Student: The target is the glycine cleavage system H protein from Victivallis.

Target sequence: MRVFTQDHLWLDYEDGIVILGLTAYAASRFREDAVLKFPAESRLLFPGVPIASLESSGLLHDIRSPLEGFQLGVNRELQRSPHKLTRSPEEEGWLCQIYCPRWQPAEHLSRRGYEAFLETLPAQRQLAAIHS

Starting minibinder: SREEMERIVRDFIAKNRGELLRLNLASAVKMFWRELEKGDFTRMEKYLFLSIFKDLFNAMMREYRRRRGQ

Tutor: All structures and outcomes here come from computation, with nothing measured by experiment.

Student: The first mutant is S51→D, in the binder's helix 3, where serine rests against the target's F70. What happens?

Tutor: The predicted effect is positive, and this becomes the working design. D51 forms a salt bridge with the target's R43, and the binder's K54 gains a hydrogen bond to the backbone of target L72. Pairing an acid with that loop arginine probably drives the gain.

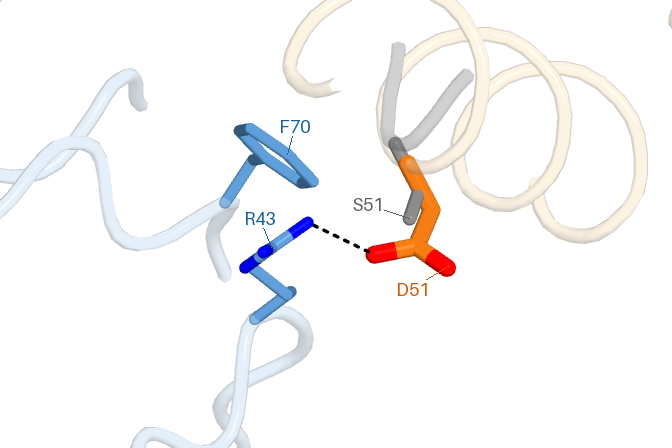
S51→D near target R43 and F70, with the old side chain gray, the new one orange and target residues blue. Each close-up shows one of several predicted models, with close polar atoms joined by dashes; the discussion ignores those that don't recur across predictions.

Student: In helix 2, binder K30 makes a salt bridge with target D15 and lies against I17 and Y99. What about K30→S?

Tutor: It is predicted to bind far worse, and no reliable binding arrangement emerges. Serine lacks both the charge and the reach of lysine, so it presumably cannot serve either the acid or the hydrophobic neighbors.

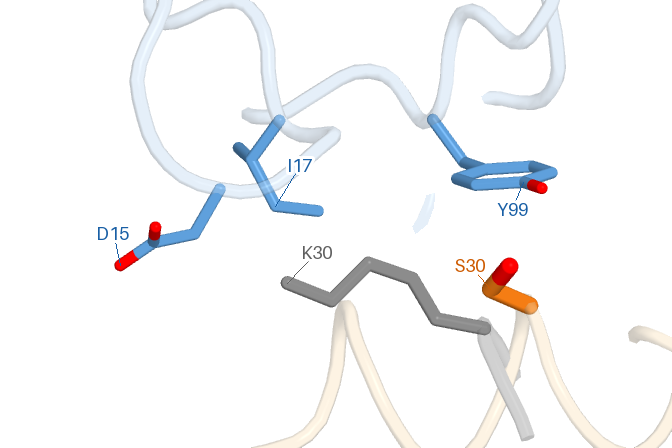
K30→S, with target D15, I17 and Y99.

Student: Binder W33, also in helix 2, sits against target Y99 and P101. How does W33→I fare?

Tutor: The predicted effect is strongly negative. Isoleucine touches only Y99. Helix 3 picks up contacts with P101, but binder L25, A26 and V29 each lose a partner. The broad tryptophan ring may help seat all of helix 2.

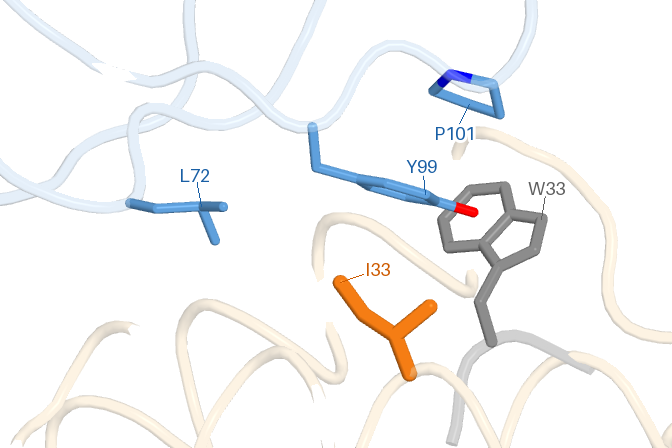
W33→I, with target L72, Y99 and P101.

Student: In the working design, D55 in helix 3 also pairs with the target's R43. What does D55→S do?

Tutor: Predicted binding is much worse. Serine finds no lasting partner, and binder D51 loses its salt bridge too. The two aspartates seem to hold that arginine together.

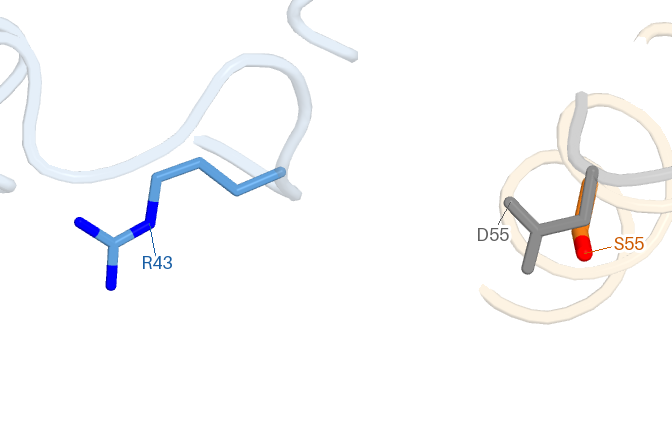
D55→S, with target R43.

Student: The binder has its own R43, in helix 3, which forms a salt bridge with target E68 and lies against the similarly charged R102. And R43→M?

Tutor: The predicted effect is roughly neutral, so the working design keeps arginine. Methionine touches only R102, and binder M44 loses contact with target F46. Giving up an attraction and a repulsion together may cancel out.

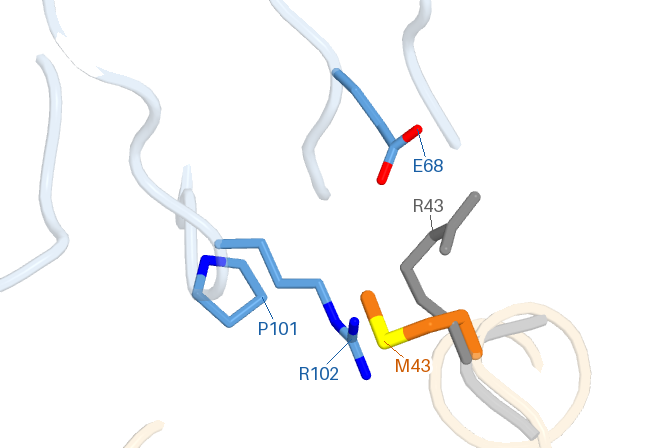
Binder R43→M, with target E68, P101 and R102.

Student: Suppose binder D51, now paired with target R43, gets the edit D51→F.

Tutor: That mutant is predicted to bind about as well, and D51 stays. The ring lies against target S42, R43, L44 and F70, while binder K54 trades its hydrogen bond to L72 for one to S42. Broader packing plausibly makes up for the missing salt bridge.

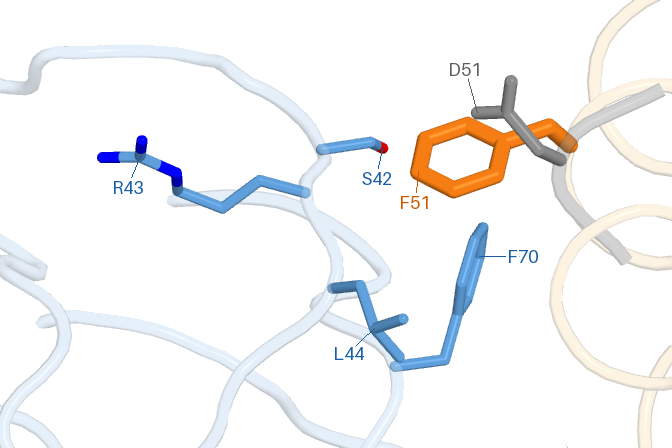
D51→F, with target S42, R43, L44 and F70.

Student: Binder A26 in helix 2 touches I17 on a target strand. What comes of A26→L?

Tutor: The predicted effect is heavily negative, and the binder's placement becomes uncertain. The helix probably lies so close to the strand that there is no room for leucine.

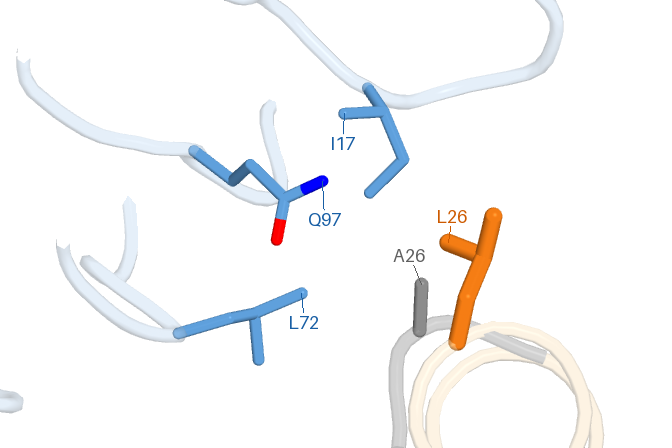
A26→L, with target I17, L72 and Q97.

Student: L50, in the binder's helix 3, contacts target F70 and Y99. What about L50→W?

Tutor: It is predicted to bind much worse, and the binder moves on the target. Tryptophan meets L44 and F70 but leaves Y99. Helix 2 finds new contacts, yet binder A26 and K30 lose I17, and the salt bridge to D15 breaks. The larger ring apparently forces the binder out of position.

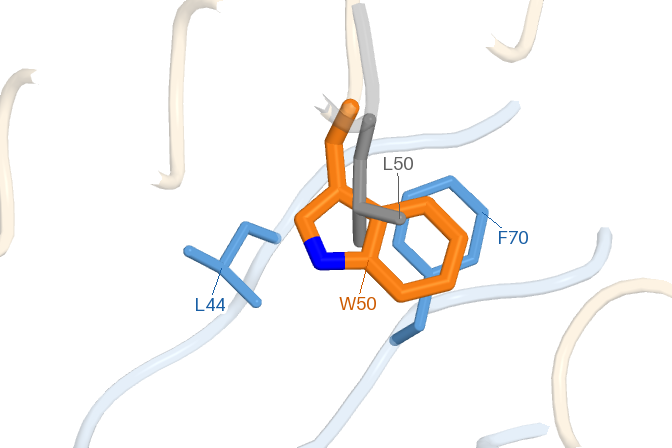
L50→W in an overlay of the two binders, with target L44 and F70.

Student: Binder V29 in helix 2 nestles against target L72 and Y99. How does V29→W turn out?

Tutor: Predicted binding falls sharply, with no dependable model of the complex. Valine suits these hydrophobic strand residues, and tryptophan is probably too bulky for the space beside them.

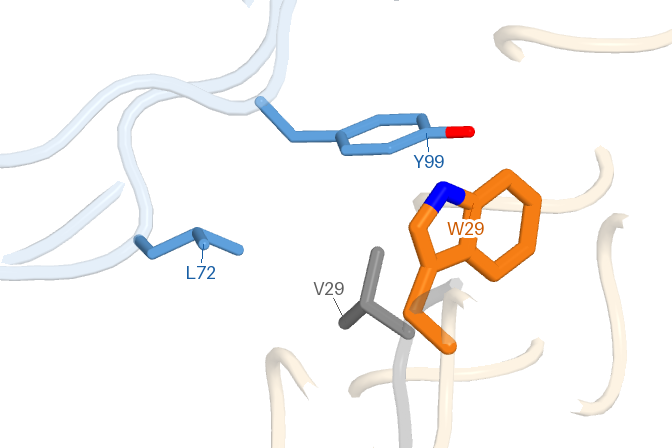
V29→W, with target L72 and Y99.

Student: Binder Y47 in helix 3 lies against target L44, E68, G69 and F70, and hydrogen-bonds to E68. What is the effect of Y47→F?

Tutor: The predicted effect is strongly negative. Phenylalanine keeps L44, G69 and F70 but loses E68 entirely. Since only the hydroxyl is removed, its bond to the glutamate looks important.

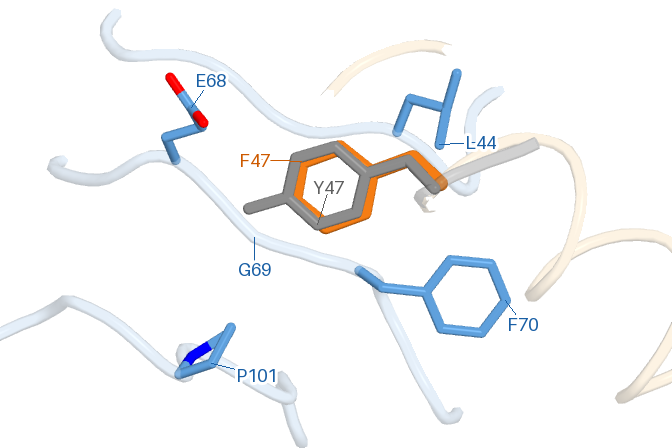
Y47→F, with target L44, E68, G69, F70 and P101.

Student: Back to binder K30, with its salt bridge to D15 and its contacts with I17 and Y99. And K30→Q?

Tutor: This mutant is predicted to bind far worse. Glutamine still touches I17 and Y99 and hydrogen-bonds to the backbone of D15, but the salt bridge is gone, as is the one between binder D51 and target R43. Taken with serine, this suggests that reach is insufficient without positive charge.

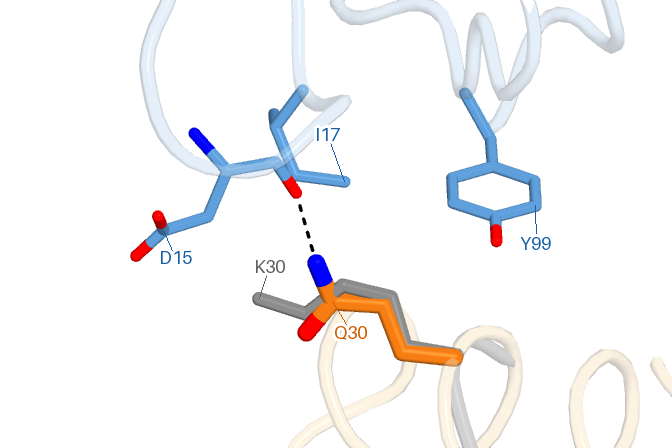
K30→Q, with target D15, I17 and Y99.

Student: What if binder W33, against target Y99 and P101, takes the edit W33→Y?

Tutor: The predicted effect is negative, though milder than with isoleucine. Tyrosine keeps both partners, so the contacts alone do not explain the drop. A single ring may cover them less fully.

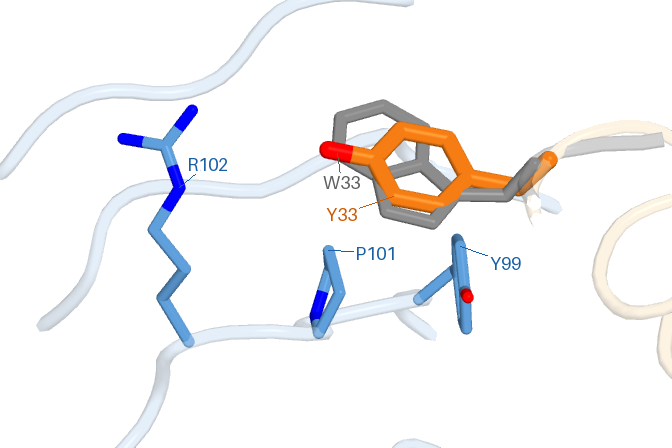
W33→Y, with target Y99, P101 and R102.

Student: D51→G changes the binder aspartate that pairs with target R43. What follows?

Tutor: It is predicted to bind worse. Glycine only grazes F70, and binder K54 also loses contact with target R43. Unlike phenylalanine, glycine offers nothing in place of the salt bridge, and it may loosen the helix too.

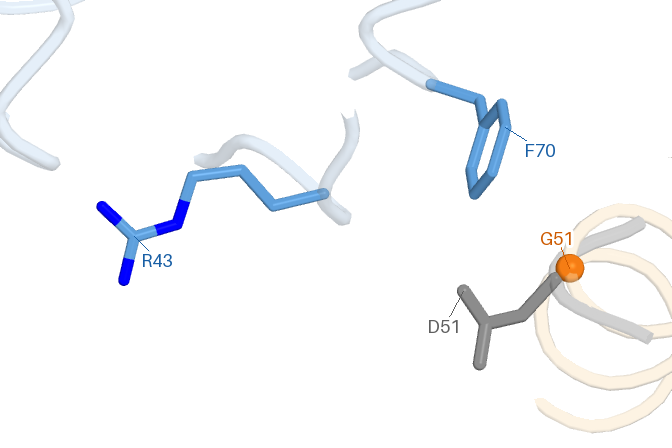
D51→G, with target R43 and F70.

Student: Now Y47→W, at the binder tyrosine that bonds to E68 and touches L44, G69 and F70?

Tutor: Predicted binding is much worse. Yet tryptophan retains all those partners, hydrogen-bonds to E68 and adds P101, so the contacts give no clear explanation. Considering phenylalanine as well, I infer that the site needs tyrosine's particular shape along with its hydrogen bond.

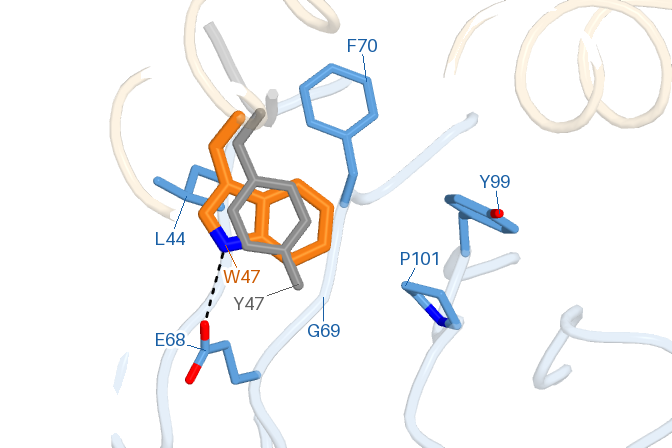
Y47→W, with target L44, E68, G69, F70, Y99 and P101.

Student: What does L50→T do, where the binder's leucine meets target F70 and Y99?

Tutor: The predicted effect is severely negative, and no trustworthy placement is found. Threonine is shorter, more polar and less suited to a helix. With tryptophan also faring badly, these two aromatic residues seem to want a medium-sized hydrophobic partner.

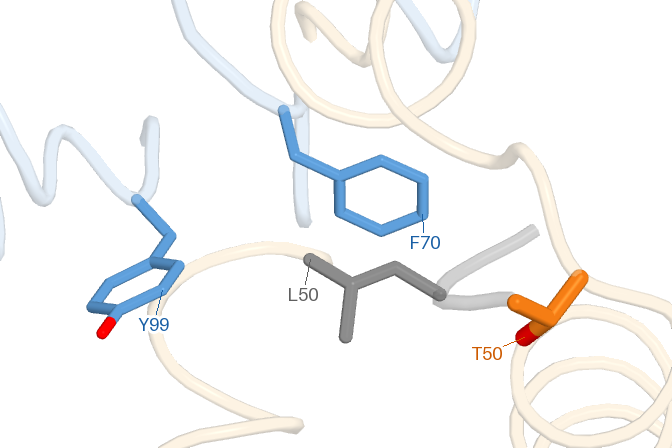
L50→T in an overlay of the two binders, with target F70 and Y99.

Student: Binder K54 in helix 3 forms a salt bridge with target E41, touches F70 and the like-charged R43, and hydrogen-bonds to the backbone of L72. How about K54→Y?

Tutor: It is predicted to bind better, and the working design now carries Y54 along with D51. Tyrosine retains the backbone bond and lies against target R43, F70 and L72. Added packing and relief from charge repulsion probably outweigh the lost bridge to E41.

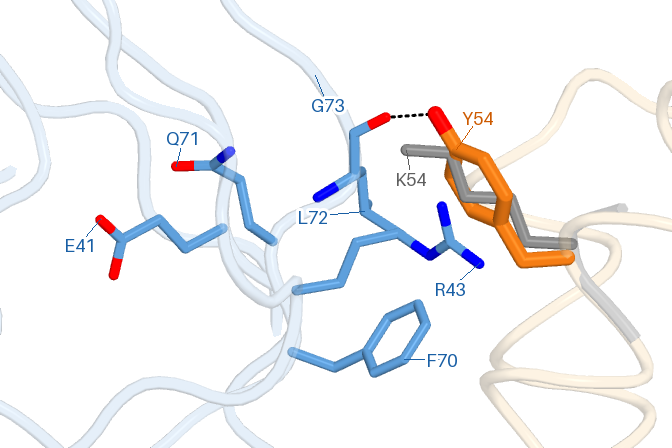
K54→Y, with target E41, R43, F70, Q71, L72 and G73.

Student: The binder's R43 still pairs with target E68 and sits beside R102. What happens with R43→Y?

Tutor: Predicted binding is essentially unchanged, so arginine stays. Tyrosine touches only R102, and binder M44 gains contact with target L44. As with methionine, the salt bridge appears dispensable, perhaps because the repulsion leaves with it.

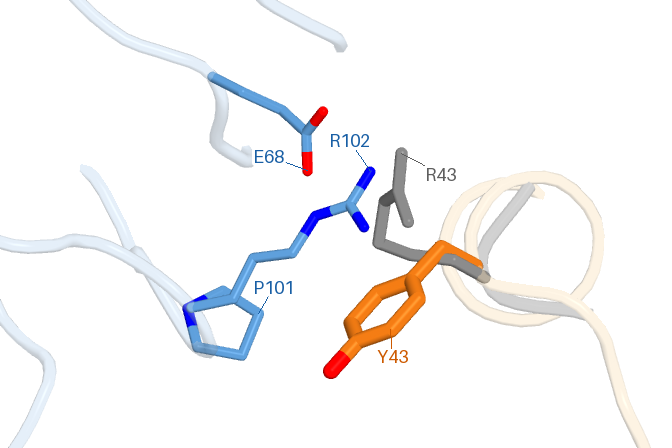
Binder R43→Y, with target E68, P101 and R102.

Student: And W33→F, where the binder's tryptophan covers target Y99 and P101?

Tutor: The predicted effect is negative. Phenylalanine touches both, and binder M44 again reaches target L44, so no lost contact accounts for it. Across the three replacements, an aromatic ring seems to help, and the larger double ring most of all.

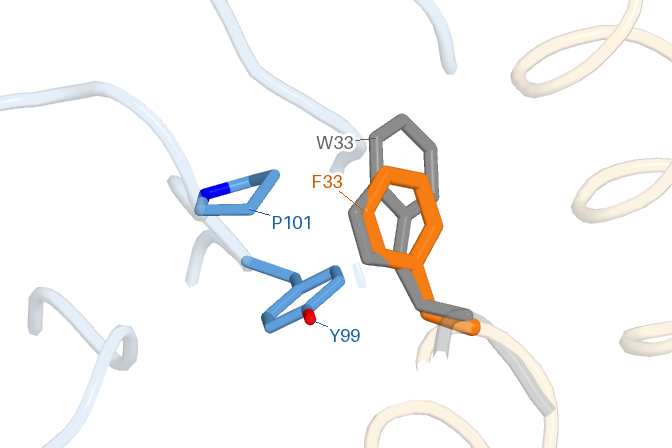
W33→F, with target Y99 and P101.

Student: Which design comes out best overall?

Tutor: The working design with S51→D and K54→Y. It is predicted to bind far better than the starting design, and its interface is modelled with confidence.

Final sequence: SREEMERIVRDFIAKNRGELLRLNLASAVKMFWRELEKGDFTRMEKYLFLDIFYDLFNAMMREYRRRRGQ

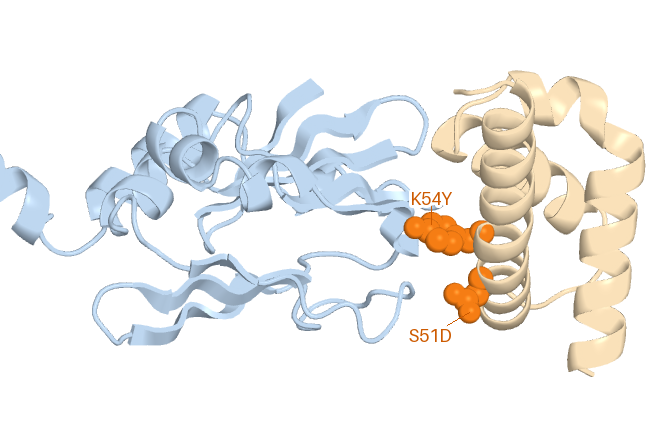
The final complex, with the target pale blue, the binder pale orange and the side chains that differ from the start as orange spheres.

Student: So what does this target want from a binder?

Tutor: The predictions favor closely fitted hydrophobic side chains over the target's strand residues I17, F70, L72 and Y99. On the binder, that means a small A26, a compact V29 and a medium-sized L50, with the broad ring of W33 spanning Y99 and P101.

Around that core, they favor a positive K30 for target D15, the hydroxyl of Y47 for E68, and acids at 51 and 55 for the target's R43, although phenylalanine serves about as well at 51. At 54 they prefer tyrosine, which packs while bonding to the L72 backbone. Binder position 43 is tolerant, accepting methionine or tyrosine.

They argue against extra bulk at 26, 29, 47 and 50, smaller side chains at 33 and 50, glycine at 51, and removing the charge at 30 or 55 or the hydroxyl at 47.